Designing an antibody against a bacterial YjzC family protein

Let's begin with a proline. It sits in a proline-rich loop of our target, a bacterial YjzC family protein, with another proline just before it and a threonine and a third proline just after. That loop and the nearby strands make up the site facing our binder, an antibody Fv.

Here is the target: MGKAKAPTYKPGQKAPVSGQYAVVDSKGGKTGTEVTVTKGETLPPTPKSGQGFVLVDKTKHKSDE

And here is the starting design: VH: QVQLVQSGAEVKKPGASVKVSCKASGYTSTNLVINWVRQATGQGLEWMGWIHLIVDLPGYAQKFQGRVTMTRNTSISTAYMELSSLRSEDTAVYYCARLVFGITSGYLDYWGQGTTVTVSS VL: QSVLTQPPSVSAAPGQKVTISCSGSSSNIGSNDVSWYQQLPGTAPKLLIYDNNKRPSGIPDRFSGSKSGTSATLGITGLQTGDEADYYCGTLDDYYTGSIVFGGGTKLTVL

Computed backbone of the complex, before any changes:
């Protein structure tokens, strides 16, 4: 039963892991846009207030060490 | 060493559209957000919006919603700002600038040279 | 109708000090770091101060910035005639991510 709520990260926050992040609205709904972000890189601005990011696909990078 | 080079001056009639380009070079970051800011003669700076150069992720100022479209061509590192239904009040110098962005931090560290757009009847 | 309020003009003699104020609200300056831009006549703006009080490389230390509450201040000491310019403050606006709101600008005249 893997329905636990995934963490939502804020625009401008440093990415905690490398991977694909989905842009989500304030209700957690995916907007259809994904961004690739390396661990420690700054998550970009979102088009609308209240949007955030949810990790959807973890990747391996040298920065994850 | 980051440079932003904009397209040349434009003269337009009311009701037309204009598309200004901004080519970025000399950068190494994958997180490049280009802002568009305009300035009418003798007036202040007015933020119009931004576009992420790598992904199709724009944000627009409410004042320009419905008239502005910001796009990019990643292969040539170029951002575009298109403003439609031009009025005389849109006569201004249009700047592109790079956003440095964080939780509380936000500033424009490199600016293009500006593109003069004149809207006259 | 700038969101941030600056005096329209300030003036001082060469060698003197001037300050330029920037007043905002809890949703902009109160929550976000302030930047300052210098615009010399006929040129694009140039970053002068970022993150309230930091100078980019090449900006001399006679330019300084500070922030308190919902207000920020640009300080310029040892004024030179080449400092004659328009000065703008800017900061993020909490209501729209990535948006920058600007002050109305201050014209500095060096007499």
């Amino acid at each position: 039963m893997g329905k636990a709520k995934a963490p939502t990260y804020k625009p401008g926050q440093k990415a905690p892991v490398s991977g694909q992040y989905a842009v989500v609205d304030s209700k957690g709904g995916k907007t259809g846009t994904e961004v690739t972000v390396t661990k420690g890189e700054t998550l970009p601005p979102t088009p609308k207030s209240g949007q955030g990011f949810v990790l959807v696909d973890k990747t391996k990078h040298k920065s994850d060490e | 060493q980051v440079q932003l080079v904009q397209s040349g001056a434009e003269v337009k009639k009311p009701g037309a559209s204009v598309k200004v380009s901004c080519k970025a070079s000399g950068y190494t970051s994958t997180n490049l957000v280009i802002n568009w800011v305009r300035q009418a003669t003798g007036q202040g700076l007015e933020w119009m919006g931004w576009i992420h150069l790598i992904v199709d992720l724009p944000g627009y100022a409410q004042k320009f919603q419905g008239r502005v479209t910001m796009t990019r061509n990643t292969s040539i590192s170029t951002a575009y700002m298109e403003l439609s239904s031009l009025r005389s009040e849109d006569t201004a110098v249009y700047y592109c600038a790079r956003l440095v962005f964080g939780i509380t931090s936000g500033y424009l560290d490199y600016w293009g040279q500006g593109t003069t757009v004149t809207v006259s009847s | 109708q700038s969101v941030l309020t600056q005096p329209p003009s300030v003036s001082a003699a060469p060698g003197q000090k001037v300050t330029i104020s920037c007043s905002g609200s809890s949703s902009n300056i109160g929550s976000n770091d302030v930047s300052w831009y210098q615009q010399l006549p006929g040129t694009a703006p140039k970053l002068l101060i970022y993150d309230n009080n930091k100078r980019p490389s090449g900006i001399p230390d006679r330019f300084s910035g500070s922030k308190s509450g919902t207000s920020a201040t640009l300080g310029i000491t040892g004024l030179q005639t080449g400092d004659e310019a328009d000065y703008y403050c800017g900061t993020l606006d909490d209501y729209y991510t990535g948006s920058i709101v600007f002050g109305g600008g201050t014209k500095l005249t060096v007499l």

All the structures and binding outcomes you will meet are computational estimates, and none has been measured. H: and L: mark the antibody's heavy and light chains, and target residues have no prefix. Numbering runs sequentially along each chain, without an antibody numbering scheme. Each trial makes a few swaps in the best design so far, the incumbent.

Our proline is P45. At the start, H:V33, H:W50, H:F101 and L:T97 gather around it, while H:T30 hydrogen bonds to the target's E41 and H:N31 to the backbone of T42.

Trial 1. We try H:H52->V with H:I103->N, and predicted affinity stays about level. In CDR-H2, valine rests against P44 as histidine did. In CDR-H3, asparagine trades isoleucine's packing on G12 and Q13 for a backbone-to-backbone hydrogen bond with G12. Both positions seem to allow some variety, and the starting design remains the incumbent.

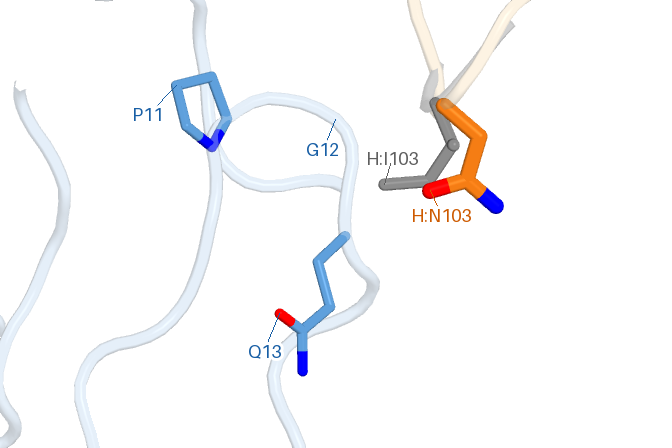
H:I103->N is shown with the old side chain in gray, the new one in orange, and target residues P11, G12 and Q13 in blue. Each close-up shows one of several predicted models, with close polar atoms joined by dashes; the discussion ignores those that don't recur across predictions.

Trial 2. H:L32->F and H:I103->P together are expected to leave affinity much as it is. Neither residue at H:32, in CDR-H1, makes lasting contact with the target. Proline at H:103 keeps G12 but lets go of Q13, while H:L57 picks up P44. The loss and gain may offset each other, and we keep neither swap.

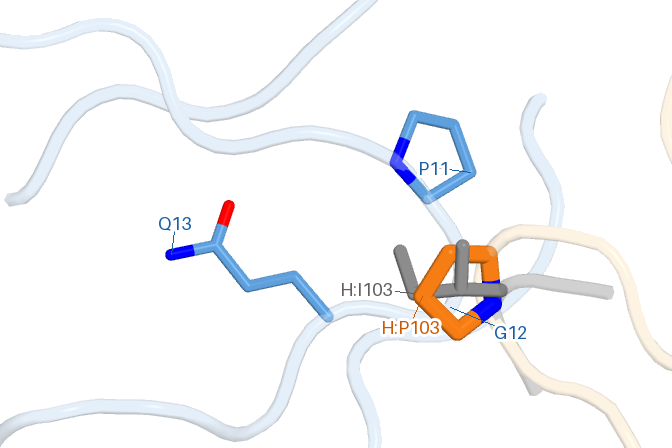
H:I103->P appears beside the target's P11, G12 and Q13.

Trial 3. With H:F101->I and L:G98->I, the antibody is predicted to bind more weakly. The CDR-H3 phenylalanine bridges separate stretches of the target, P11 and G12 on one side and P44 and P45 on the other, while the CDR-L3 glycine grazes P45. The variant cannot be placed reliably, so its contacts are unknown. Aromatic rings pack well on prolines, and losing the ring may matter, but so may crowding at L:98. The incumbent stays.

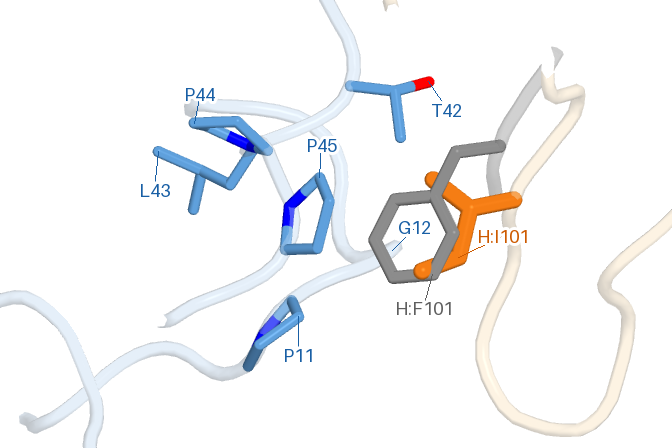
H:F101->I is drawn among target residues P11, G12 and T42 through P45.

Trial 4. The combination of H:P58->G, L:D94->I and L:Y95->F is expected to enhance affinity. In CDR-L3, the aspartate only brushed S49, whereas the isoleucine hydrogen bonds to it through its own backbone. L:95 and H:58, in CDR-H2, stay at the fringes of S49 and P47, respectively. Elsewhere, H:L57 gains packing on T33 and P44, and L:T97 on S49, though H:W50 loses P47. The loops may be settling differently, but we cannot credit any single swap. All three carry forward.

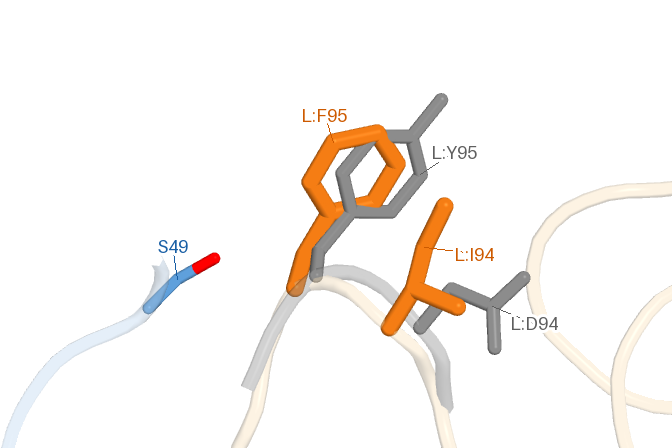
L:D94->I and L:Y95->F are shown with the target's S49.

Trial 5. Now come H:F101->N and H:G102->D, and the design is predicted to bind far more weakly. No trustworthy model of the complex emerges. A small polar side chain replaces the ring on the prolines, and a charge replaces a glycine lying close to P11, G12 and T42. Either could suit this largely nonpolar patch poorly, and both are dropped.

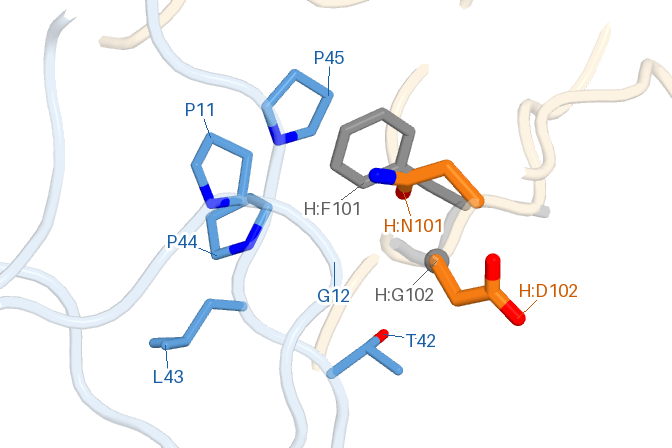
H:F101->N and H:G102->D appear with target residues P11, G12 and T42 through P45.

Trial 6. L:D93->P with L:F95->Y makes little difference to predicted affinity. L:93 has no stable target contact before or after, and the restored tyrosine leans on S49. L:Y96 gains packing on P11 and a backbone hydrogen bond with T46. Against that, the bonds from L:I94 to S49 and from L:T97 to the T46 backbone disappear, as does the contact of H:I103 with K10. It looks like an even trade, and the incumbent holds.

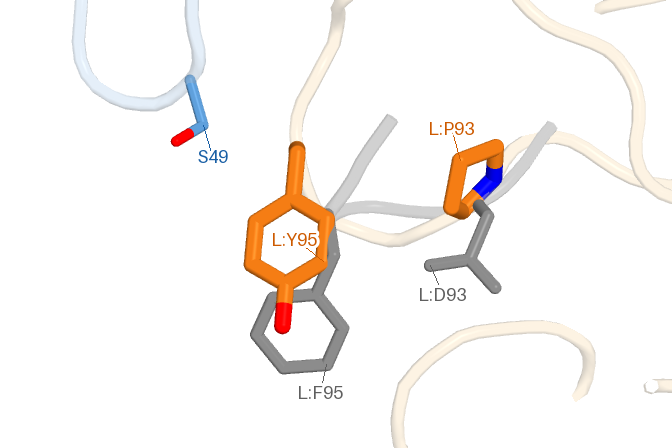
L:F95->Y and L:D93->P are drawn with S49 of the target.

Trial 7. Pairing H:L99->P with H:F101->H is expected to reduce affinity sharply. The leucine lay at the edge of P45, and the phenylalanine packed against it. The variant's position is too uncertain for us to read new contacts. Histidine offers a smaller, more polar ring, and proline may bend CDR-H3 out of shape, so either could be responsible. Neither is kept.

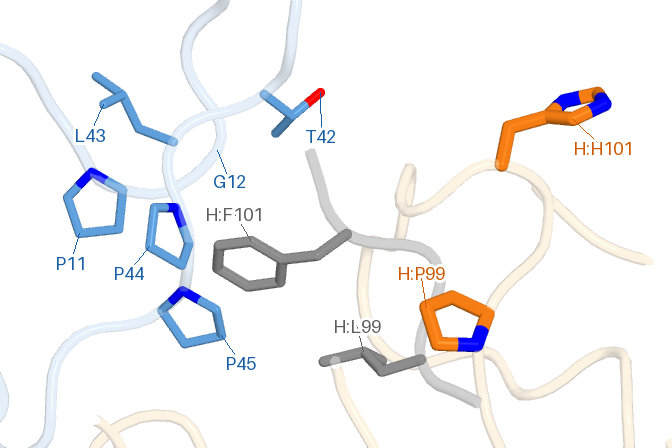
H:F101->H and H:L99->P are laid onto the earlier design's pose, beside target residues P11, G12 and T42 through P45.

Trial 8. The design carrying H:V33->L and H:F101->W is predicted to bind much more weakly. Both old residues border P45, the CDR-H1 valine only lightly, and both replacements are larger. Again we have no dependable structure. Since the swaps preserve hydrophobic character, overcrowding around the proline is a reasonable guess. We stay with the incumbent.

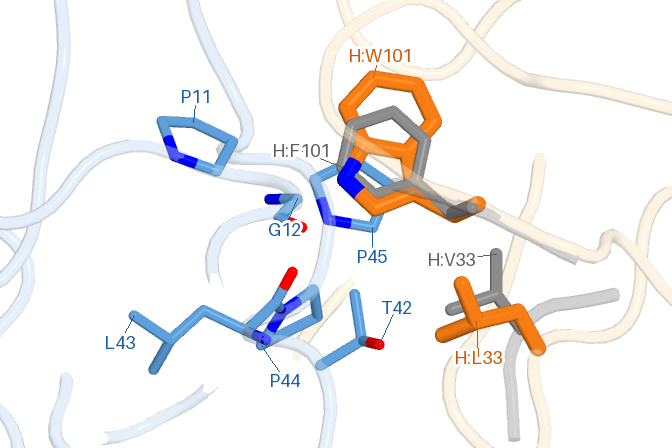
H:F101->W and H:V33->L are shown with target residues P11, G12 and T42 through P45.

Trial 9. H:G102->N and L:F95->L are expected to reduce affinity. Glycine skimmed P11, G12 and T42, while asparagine skims only G12, and L:95 remains marginal to S49. The clearer losses lie elsewhere: H:T30 gives up its hydrogen bond to E41, and H:L57 comes off T33. Perhaps a side chain at H:102 nudges the heavy chain, though the light-chain swap may contribute. Both are set aside.

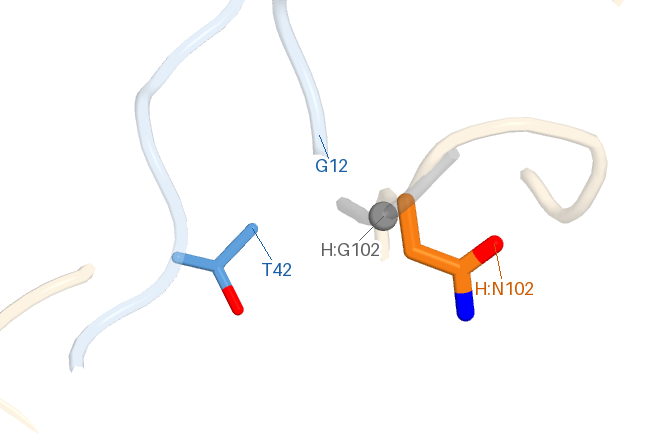
H:G102->N appears beside the target's G12 and T42.

Trial 10. We make three swaps, H:L99->K, H:F101->L and L:G98->R, and the result is predicted to bind far more weakly. Long, positively charged side chains replace residues that flanked P45, and the aromatic ring goes too. With no reliable placement, we can only infer that charge sits badly beside the proline, or that leucine cannot stand in for the ring. The incumbent is unchanged.

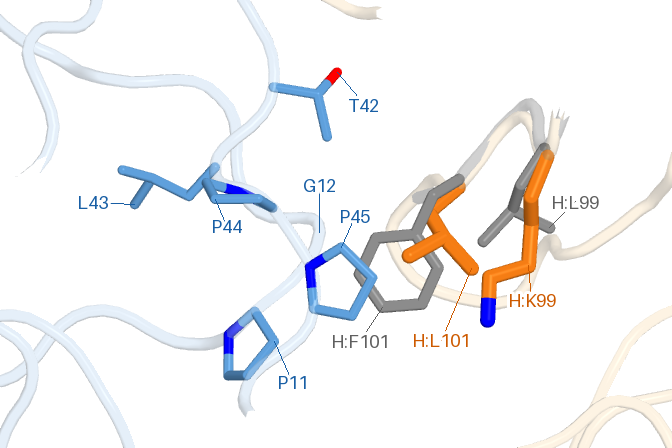
H:F101->L and H:L99->K are superimposed on the earlier design's pose, with target residues P11, G12 and T42 through P45.

Trial 11. After H:L57->M and H:I103->L, the antibody is predicted to bind more tightly. Methionine in CDR-H2 covers T33, P44 and P47, just as leucine did. The new leucine at H:103 likewise retains K10, G12 and Q13, along with the backbone bond to G12. What is new is a hydrogen bond from the backbone of H:F101 to T42. These changes of hydrophobic shape may let CDR-H3 seat better, although their own contacts don't explain the gain. Both join the incumbent.

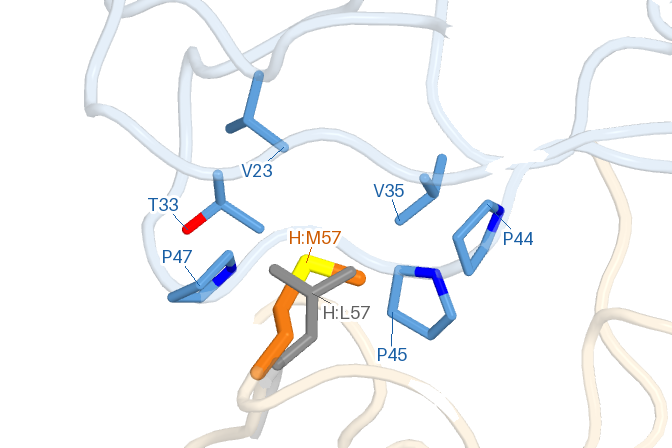
H:L57->M is drawn with target residues V23, T33, V35, P44, P45 and P47.

Trial 12. Together, H:T30->V, H:N31->M and H:G58->A are expected to reduce affinity. In CDR-H1, valine loses threonine's faint contact with the region around T36. The asparagine bonded to the T42 backbone and packed on P44, but methionine merely brushes that surface. H:58 stays peripheral to P47, H:W50 regains that proline, and H:F101 loses its bond to T42. The missing hydrogen bonds are a plausible cause, and we discard the set.

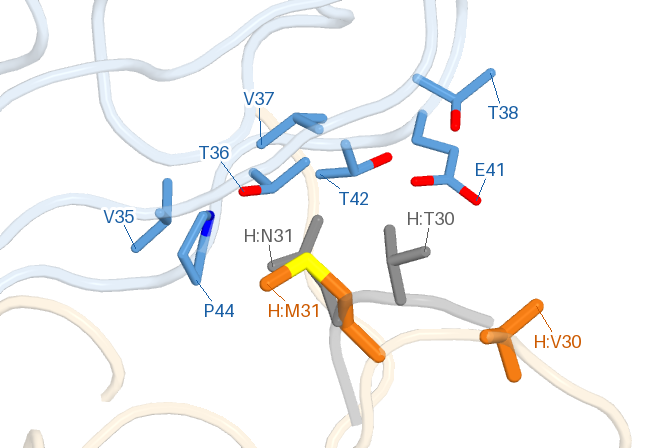
H:N31->M and H:T30->V are shown with target residues V35 through T38, E41, T42 and P44.

Trial 13. With L:T97->L and L:G98->L, the design is predicted to bind much more weakly. The threonine hydrogen bonded to the backbone of T46, which a leucine side chain cannot do, and the glycine left space beside P45. The new complex is too uncertain to inspect, so a lost bond and added bulk both remain suspects. Neither swap survives.

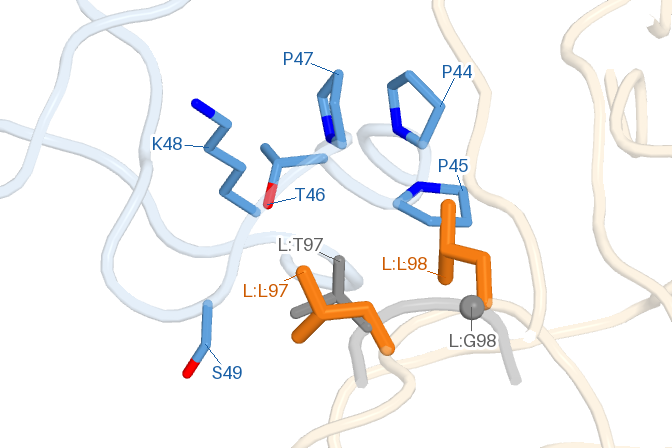
L:T97->L and L:G98->L are overlaid on the earlier design's pose, alongside target residues P44 through S49.

Trial 14. H:N31->I plus H:L103->V is expected to reduce affinity greatly. Isoleucine packs against V37 and P44 but forfeits asparagine's bond to the T42 backbone, and H:F101 loses its T42 bond as well. Valine keeps Q13 and the backbone bond with G12, but no longer packs on K10 or G12. The echo of trial 12 suggests that H:31 needs a polar group, though the shorter valine may add to the cost. The incumbent stands.

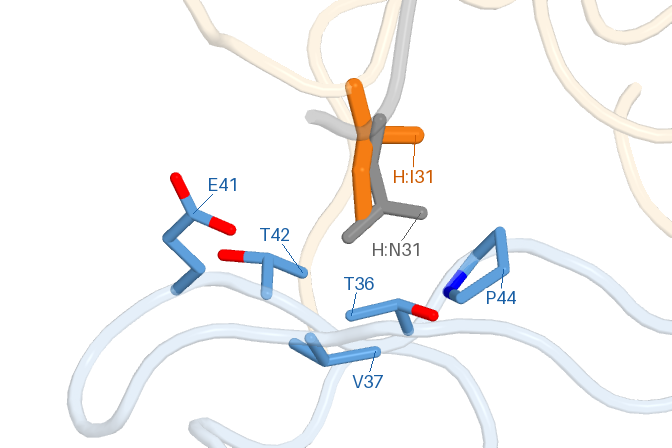
H:N31->I appears among target residues T36, V37, E41, T42 and P44.

Trial 15. Take H:V55->E, H:G102->A and H:L103->Y, and you get a design predicted to bind far more weakly. Glutamate in CDR-H2 still lies against V35, and alanine adds packing on T42. Tyrosine keeps Q13 and the G12 backbone bond, exchanging packing on K10 and G12 for K14. These contacts hardly explain so large a drop. A charge against nonpolar V35 could be costly, as could extra bulk in CDR-H3. None of the swaps is retained.

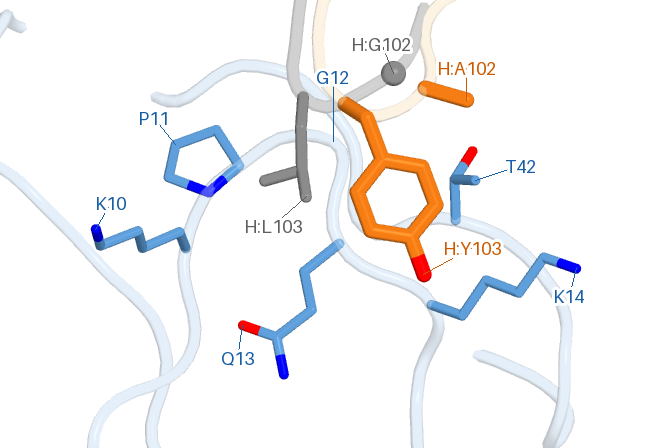
H:L103->Y and H:G102->A are drawn with target residues K10 through K14 and T42.

Trial 16. H:T30->N and L:T97->H are expected to enhance affinity. Asparagine settles against T36, which threonine only grazed. Histidine preserves the hydrogen bond to the T46 backbone, also bonds to its side chain, and packs against S49, while H:V55 slips off V35. Longer polar side chains seem to reach these threonines better, though we cannot separate their contributions. Both carry forward.

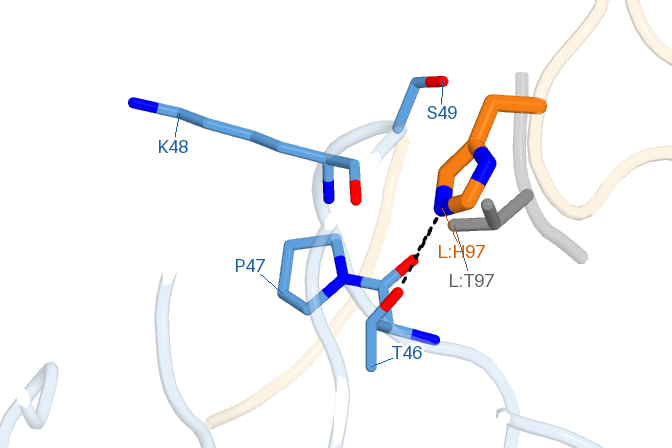
L:T97->H is shown beside target residues T46, P47, K48 and S49.

That gives us the best design of the run, predicted to bind far more tightly than the start, with a confidently modelled interface. It carries H:T30->N, H:L57->M, H:P58->G, H:I103->L, L:D94->I, L:Y95->F and L:T97->H.

Here is its sequence: VH: QVQLVQSGAEVKKPGASVKVSCKASGYTSNNLVINWVRQATGQGLEWMGWIHLIVDMGGYAQKFQGRVTMTRNTSISTAYMELSSLRSEDTAVYYCARLVFGLTSGYLDYWGQGTTVTVSS VL: QSVLTQPPSVSAAPGQKVTISCSGSSSNIGSNDVSWYQQLPGTAPKLLIYDNNKRPSGIPDRFSGSKSGTSATLGITGLQTGDEADYYCGTLDIFYHGSIVFGGGTKLTVL

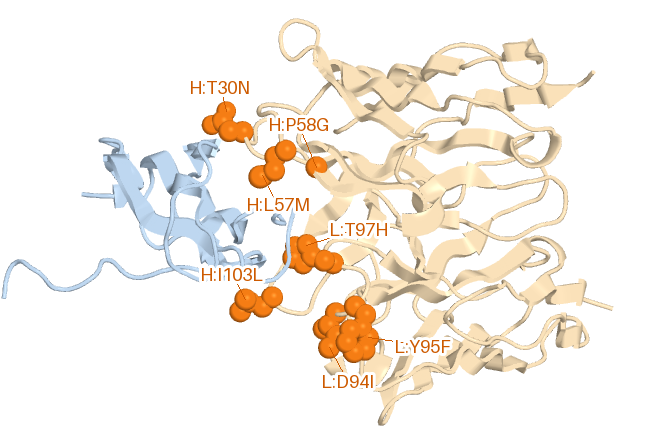
The whole final complex is shown with the target in pale blue, the binder in pale orange, and side chains that differ from the start as orange spheres.

So what does this target want? The predictions favor an aromatic and hydrophobic cover for its prolines: H:W50, H:H52, H:M57, H:L99 and H:F101 over P44, P45 and P47. Phenylalanine at H:101 looks especially worth keeping, since every design without it is predicted to bind more weakly, although each carries other swaps too. Nearby, H:103 tolerates some variety, and the favored design uses leucine to pack along K10, G12 and Q13 while its backbone bonds to G12.

Around that core, the predictions favor polar side chains. In the final model, H:S29 bonds to E41, H:N30 rests on T36, and H:N31 has changed partners to bond with E41 and the T36 backbone. On the light chain, histidine at L:97 bonds to T46.

As for what to avoid, remember that the swaps always come in groups. With that caution, the predictions argue against hydrophobic replacements at H:31 and L:97, against charges beside the prolines or V35, and against replacing the glycines at H:102 and L:98 with anything larger.